# Designing a nanobody against a group II intron maturase domain

The target is a group II intron maturase-specific domain-containing protein from Bacteroidaceae.

Target sequence: MHKSSREAFTGFQPRISMKATTKIRATMRSWNLKSKSHTPLDCIAQMVNHILRGWINYYGKYGGKSFQKLLGYFDLLLARWAKVKYKTFRRKPMYVILKWLGNIADRNAVFYHWQIGLKPAKGTIKL

Starting nanobody, numbered sequentially along the chain: EVQLVESGGGLVQAGDSLRLSCTASGRTANIAEEAWFRQAPGKEREFVSVIIAFGIKIDYADSVRGRFSISADSAKNTVYLQMNSLKPEDTAVYYCAVGDDKDYRRSELEKDMDHWGQGTQVTVSS

The two are predicted to dock like this:
């Protein structure tokens, strides 16, 4: 048996509460990624992957698009980190930086959520 | 610890085209700058081209501008240098190099590169 029969019987995507969503966002902000501009990206991944894996294991089957949006928020925090780290991004719109992250994830998915396909879209970065 | 392997060099005649490849492995998520340099016999190593952040910024040495084109394929961990209209003056060992966290300044680029490939020979006969 690959999946539990309970998941098959319910057939719906349970909701993550507003309270849980708020706590997860607050936890992500508490990492203060912008202050870690000298920390390499893969080292940042090592610092947070345990927590990302735990959330995905707990909410991944139940959280639906609301939970996917939380992982997108984390990628937005990474994009803000990138704007501090690289002067090249200083005046670029966030979608450019998110596409850059998608290309990195395509090359080497160092964050757990990227490894399971929850990542920014890759693509050509031209303005 | 990033490893870089160049390929695609060879012997060609003036006017021919050649495509160099540089494939990266190891800690590749941190790579932000990917560049080609070359060194002709008896000369100092010189800048050829750089691609930053998968193409947000691309630059070329004046001697190759319009003839060479740099590109990257994220899925293959590979950077390409397409060399068209080759001249005998392009004869050199071509090196790829990568850096991970620097602001781009051409005069500082070589010093800022963290990892280098072994080089691939390109020879252009008359």
């Amino acid at each position: 048996m690959h999946k539990s029969s309970r998941e098959a019987f319910t057939g719906f995507q349970p909701r993550i509460s507003m309270k849980a969503t708020t706590k997860i966002r607050a936890t992500m902000r508490s990492w203060n990624l912008k202050s870690k501009s000298h920390t390499p990206l893969d080292c940042i991944a090592q610092m947070v992957n345990h927590i990302l894996r735990g959330w995905i294991n707990y909410y991944g089957k139940y959280g639906g698009k609301s939970f996917q949006k939380l992982l997108g928020y984390f990628d937005l925090l990474l994009a803000r980190w990138a704007k501090v780290k690289y002067k090249t991004f200083r005046r670029k719109p966030m979608y450019v930086i998110l596409k850059w992250l998608g290309n990195i994830a395509d090359r080497n998915a160092v964050f757990y959520h990227w490894q399971i396909g929850l990542k920014p879209a890759k693509g050509t970065i031209k303005l | 610890e990033v490893q870089l392997v160049e390929s695609g060099g060879g012997l060609v005649q003036a006017g021919d085209s050649l495509r160099l490849s540089c494939t990266a492995s190891g800690r590749t998520a941190n790579i932000a700058e990917e560049a080609w340099f070359r060194q002709a016999p008896g000369k100092e190593r010189e800048f050829v081209s750089v691609i930053i952040a998968f193409g947000i910024k691309i630059d070329y040495a004046d001697s190759v501008r319009g003839r060479f084109s740099i590109s990257a394929d994220s899925a293959k961990n590979t950077v390409y240098l397409q060399m068209n209209s080759l001249k005998p003056e392009d004869t050199a060992v071509y090196y790829c190099a990568v850096g991970d966290d620097k602001d781009y300044r051409r005069s500082e680029l070589e010093k800022d590169m963290d990892h280098w490939g072994q080089g691939t020979q390109v020879t252009v006969s008359s």

All structures and binding outcomes here are computational predictions, and none has been measured.

## Round 1: Ala53Val

What happens when Ala53, in the nanobody's CDR2, becomes valine?

The variant is predicted to bind much more weakly. Alanine rests against the target's Phe89, and valine reaches Trp100 as well. Despite the added contact, a branched side chain probably crowds this aromatic spot.

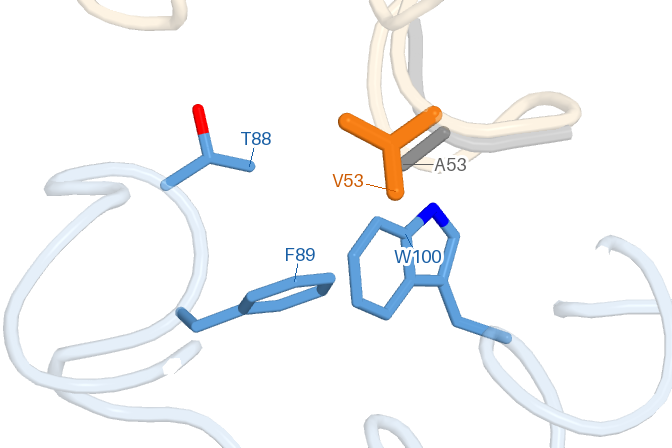
Ala53Val beside the target's Thr88, Phe89 and Trp100, with the old side chain gray, the new one orange and target residues blue. These views use one predicted model apiece and draw its polar contacts as dashes; some don't hold up in repeat predictions, and the text doesn't count them.

## Round 2: Asn30Ser

How does serine fare in place of CDR1's Asn30?

It gives a poorer predicted binder. Asparagine hydrogen-bonds to the target's Asp42 side chain and to the backbone of Leu41 and Asp42. Serine keeps only the side-chain bond, probably being too short for the rest. New links from the nanobody's Asp100 to the target's Lys85 and Tyr86 do not compensate.

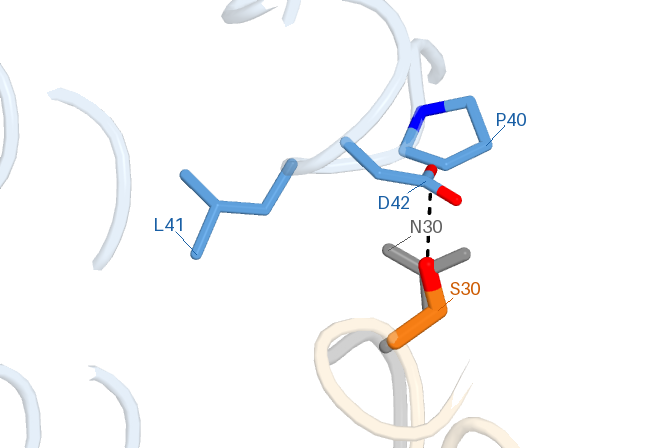
Asn30Ser with the target's Pro40, Leu41 and Asp42.

## Round 3: Arg27Trp and Asp101Trp

What if tryptophan replaces both Arg27 in CDR1 and Asp101 in CDR3?

This design is predicted to bind far worse, and it cannot be placed reliably on the target. Arg27 forms a salt bridge with the target's Asp42, while Asp101 only grazes Tyr86. Lost charge or added bulk could be responsible, and neither mutation can be singled out.

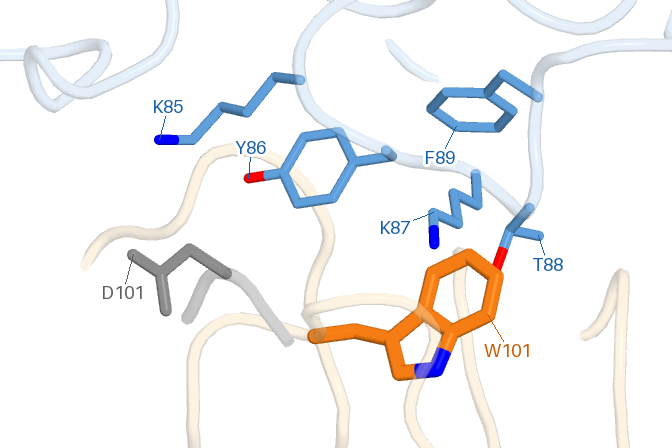
Asp101Trp, laid onto the earlier design's pose, with target residues Lys85 through Phe89.

## Round 4: Glu34Asp and Ile56Leu

What follows from pairing Glu34Asp in CDR1 with Ile56Leu in CDR2?

The result is expected to be a much weaker binder, with no dependable pose. Glu34 forms a salt bridge with the target's Arg107, and Ile56 nestles among Thr88, Phe89, Val96 and Ile125. The shorter aspartate may miss Arg107, but this round cannot separate the mutations.

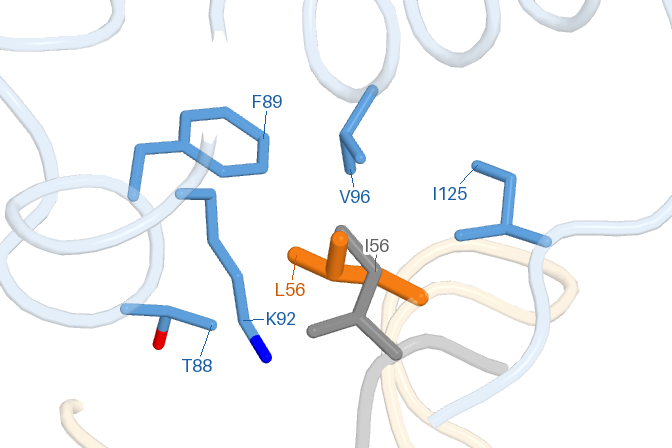
Ile56Leu with the target's Thr88, Phe89, Lys92, Val96 and Ile125.

## Round 5: Thr28Trp

How does the nanobody respond to tryptophan at position 28 of CDR1?

It is predicted to bind much more weakly, and its placement becomes uncertain. Thr28 lies against the target's Arg107, bonds to it through the backbone and hydrogen-bonds to Asn108. A large ring plausibly disrupts this close polar fit.

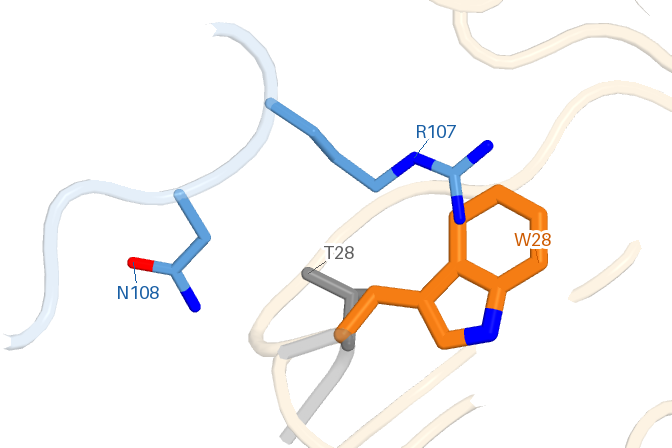
Thr28Trp with the target's Arg107 and Asn108.

## Round 6: Gly55Val

What does giving CDR2's Gly55 a valine side chain do?

The variant is predicted to bind worse. Glycine brushes the target's Ile125, and valine brushes Ile125 and Leu127. These faint contacts do not explain the loss, though the loop may need glycine's backbone freedom.

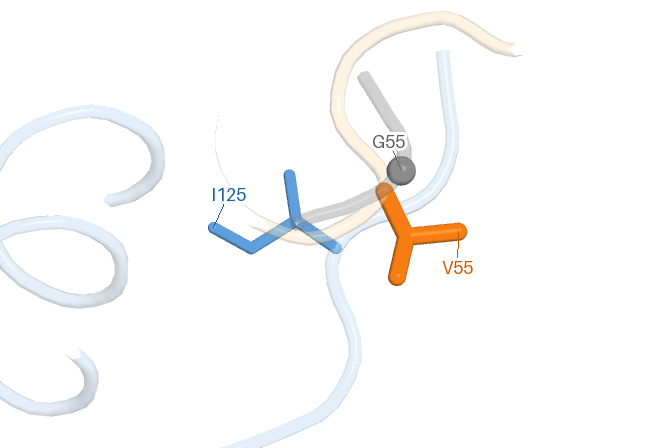
Gly55Val with the target's Ile125.

## Round 7: Ile56Leu and Asp103Gln

What happens when Ile56Leu is combined with Asp103Gln in CDR3?

The pair is predicted to bind more tightly and replaces the starting design as the current lead. Leu56 keeps isoleucine's contacts and adds the target's Lys92, while the nanobody's Ile52 settles against Thr88. Gln103 still lies along the target's Lys87 but gives up aspartate's salt bridge to it.

Neither mutation can take the credit alone. Leucine is tolerated here, however, which suggests that Glu34Asp caused the trouble in round 4.

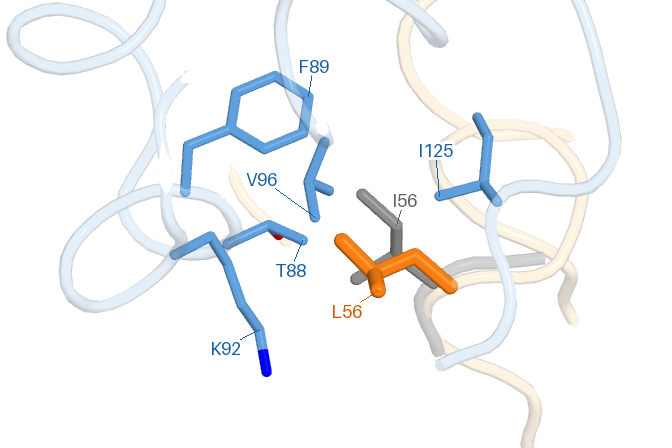
Ile56Leu among the target's Thr88, Phe89, Lys92, Val96 and Ile125.

## Round 8: Ala53Gly

How does the current lead fare when Ala53 is trimmed to glycine?

It is predicted to bind about as well, so alanine stays. Firm contact with the target's Phe89 gives way to light touches on Phe89, Trp100 and Ile125. Together with the valine result, this suggests that smallness matters more here than the methyl group's contact.

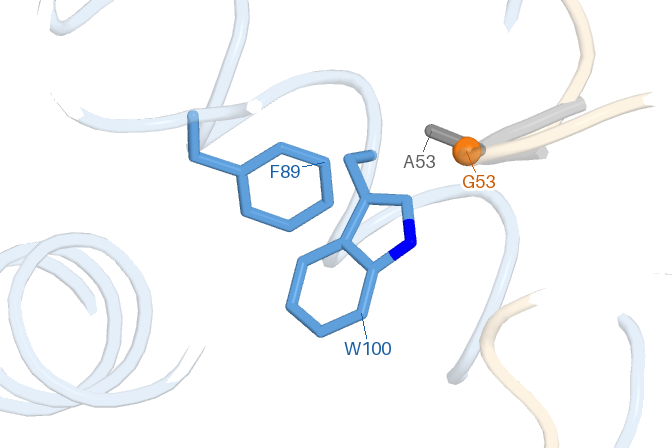
Ala53Gly with the target's Phe89 and Trp100.

## Round 9: Arg27Gln

What is the effect of glutamine in place of Arg27?

The variant is a far poorer predicted binder. The salt bridge to the target's Asp42 disappears, and neutral glutamine only skims Asp42 and Asn108. Losing the positive charge is a likely cause.

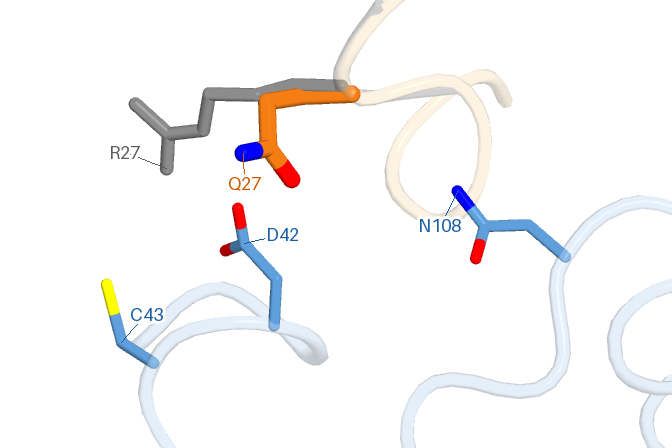
Arg27Gln with the target's Asp42, Cys43 and Asn108.

## Round 10: Arg27Lys

And what does lysine do at that position?

This variant is predicted to bind much like the current lead, which keeps arginine. Lysine also loses the salt bridge and only skims the target's Asp42 and Asn108, while the nanobody's Asn30 presses against Asp42 and its Asp101 hydrogen-bonds to Tyr86. The contrast with glutamine suggests that positive charge near Asp42 counts even without a direct bridge.

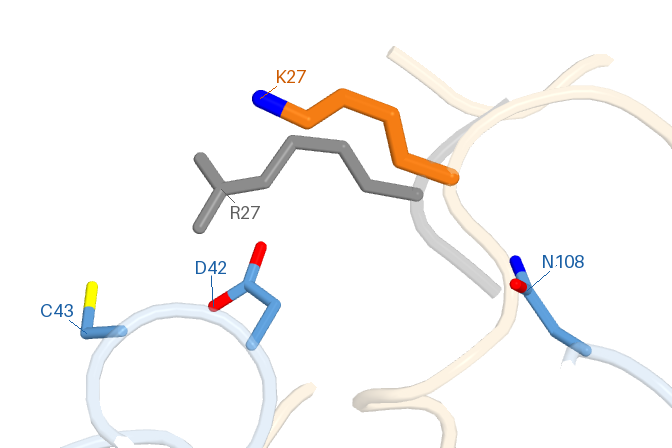
Arg27Lys with the target's Asp42, Cys43 and Asn108.

## Round 11: Phe54His and Gly55Ser

What comes of changing CDR2's Phe54 to histidine and Gly55 to serine?

The design is expected to be a much weaker binder. Phenylalanine sits against the target's Trp100, Asn103, Ile104 and Arg107, whereas histidine merely grazes Trp100. Serine loses glycine's faint touch on Lys126.

The nanobody's Ile52 and Leu56 also leave Thr88, and Leu56 leaves Lys92, although Gln103 gains a bond to the Lys87 backbone. A polar ring may suit this largely hydrophobic patch poorly, but losing glycine could also contribute.

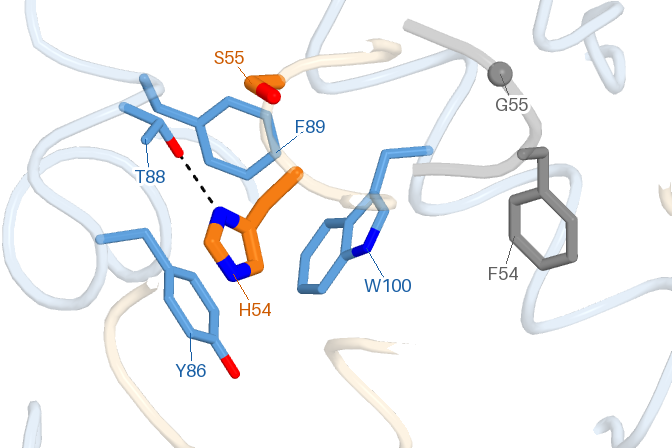
Phe54His and Gly55Ser, with the old binder laid onto the new pose, near the target's Tyr86, Thr88, Phe89 and Trp100.

## Round 12: Gly26Ile

How does isoleucine fare in place of CDR1's Gly26?

The nanobody is predicted to bind far worse, and no trustworthy pose emerges. Glycine makes only slight contact with the target's Asn108, which explains little. A branched residue may distort the start of the loop.

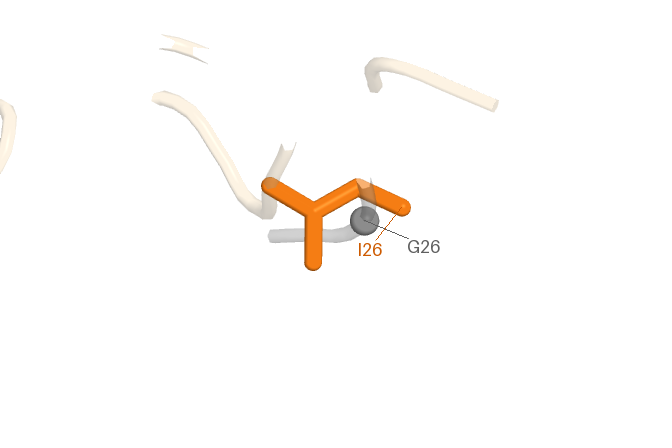
Gly26Ile, with no target residue close enough to be drawn.

## Round 13: Asp101Asn

What happens when CDR3's Asp101 becomes asparagine?

The variant is a better predicted binder and becomes the current lead. Before the change, Asp101 lies against the target's Lys85 and forms a salt bridge with it. Asparagine only brushes Tyr86.

The nanobody's neighboring Asp100 takes over the bridge, and also rests against Tyr86 and hydrogen-bonds to it, while Ile52 loses contact with Thr88. Removing one of two adjacent negative charges may let the loop settle more favorably.

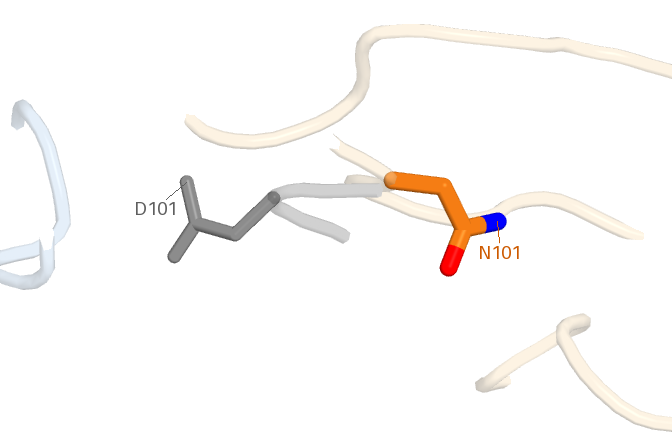
Asp101Asn, with the old binder laid onto the new pose and no target residue close enough to be drawn.

## Round 14: Ala32Phe

What does phenylalanine do in place of CDR1's Ala32?

This design is predicted to bind more tightly and takes over as the current lead. Alanine reaches only the target's Tyr86, but the ring also meets Thr88, Phe89 and Trp100. Filling this aromatic hollow seems to outweigh two losses at the target's Lys85: the salt bridge from Asp100 and the contact from Lys102.

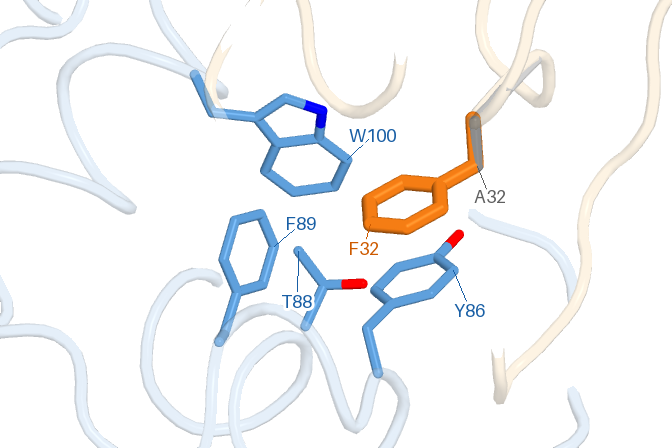
Ala32Phe with the target's Tyr86, Thr88, Phe89 and Trp100.

## Round 15: Ala29Leu

What if CDR1's Ala29 is enlarged to leucine?

The variant is expected to be a far weaker binder. Leucine keeps alanine's contacts with the target's Asn108 and Val110 and adds Asp42. However, the nanobody's Gly26 and Thr28 lose their hydrogen bonds to Asn108, and Thr28 no longer lies against Arg107. The bulk probably displaces the loop, and a restored bridge from Asp100 to the target's Lys85 does not make up for it.

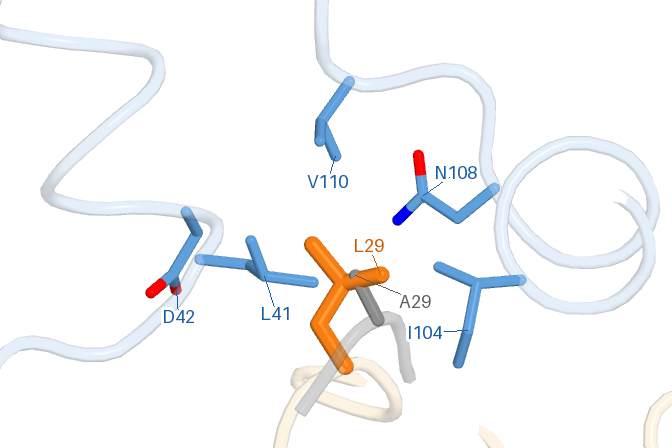
Ala29Leu with the target's Leu41, Asp42, Ile104, Asn108 and Val110.

## Round 16: Phe32Glu

How does glutamate compare with phenylalanine at position 32?

It makes a much poorer predicted binder, without a reliable pose. The ring's contacts with the target's Tyr86, Thr88, Phe89 and Trp100 are given up for a negative charge, which is probably costly to bury among aromatic side chains.

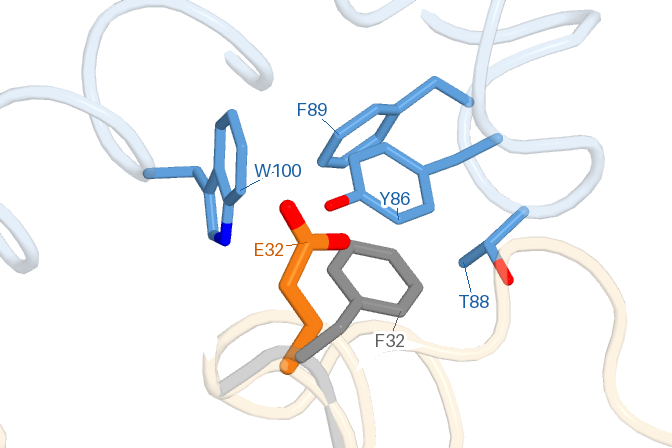
Phe32Glu, laid onto the earlier design's pose, with the target's Tyr86, Thr88, Phe89 and Trp100.

## Round 17: Phe54Met

What is the effect of methionine in place of Phe54?

The variant is predicted to bind about equally well, and phenylalanine stays. Methionine loses the target's Trp100 but still lies against Asn103, Ile104 and Arg107. A sizable hydrophobic side chain appears sufficient, with or without a ring.

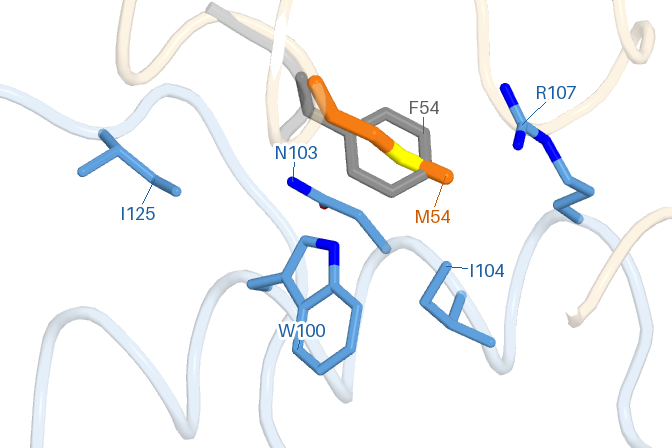
Phe54Met with the target's Trp100, Asn103, Ile104, Arg107 and Ile125.

## What this target wants from a binder

The best design carries Ala32Phe, Ile56Leu, Asp101Asn and Asp103Gln. It is predicted to bind far more tightly than the starting nanobody, with a confidently modelled interface.

Final sequence: EVQLVESGGGLVQAGDSLRLSCTASGRTANIFEEAWFRQAPGKEREFVSVIIAFGLKIDYADSVRGRFSISADSAKNTVYLQMNSLKPEDTAVYYCAVGDNKQYRRSELEKDMDHWGQGTQVTVSS

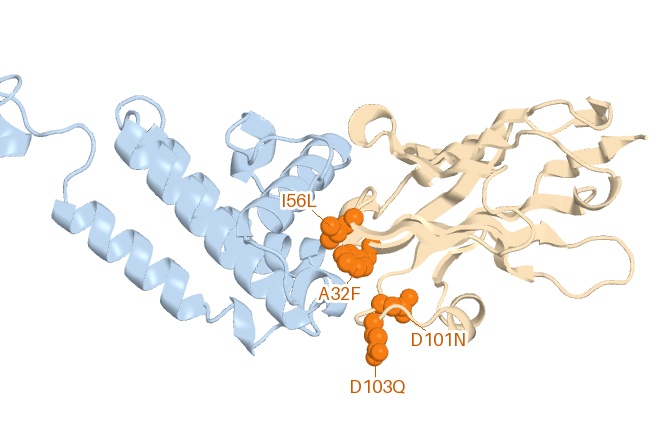
The whole final complex, with the target pale blue, the binder pale orange and the side chains that differ from the start shown as orange spheres.

The predictions favor hydrophobic side chains on the patch around the target's Tyr86, Phe89, Val96, Trp100 and Ile104. In the nanobody, that means phenylalanine at 32, phenylalanine or methionine at 54, and leucine at 56, though leucine's benefit is seen only together with Gln103.

Around the target's Asp42, Arg107 and Asn108, they favor a precise polar fit: a positive residue at 27, threonine at 28, asparagine at 30 and probably glutamate at 34. The nanobody's framework residues Ser74, Ala75 and Asn77, all unmutated, add hydrogen bonds to the target's Asp106 and Arg107.

In CDR3, the favored design has neutral amides at 101 and 103, so salt bridges to the target's Lys85 and Lys87 appear dispensable. The nanobody's Asp100 holds Tyr86, its Lys102 bonds to His38 and the Lys87 backbone, and its Gln103 hydrogen-bonds to Lys87.

The predictions argue against added bulk at 28, 29 and 53, replacing the glycines at 26 and 55, removing the charge at 27, and placing a negative charge at 32. Extra contacts seem to help only where there is room for them.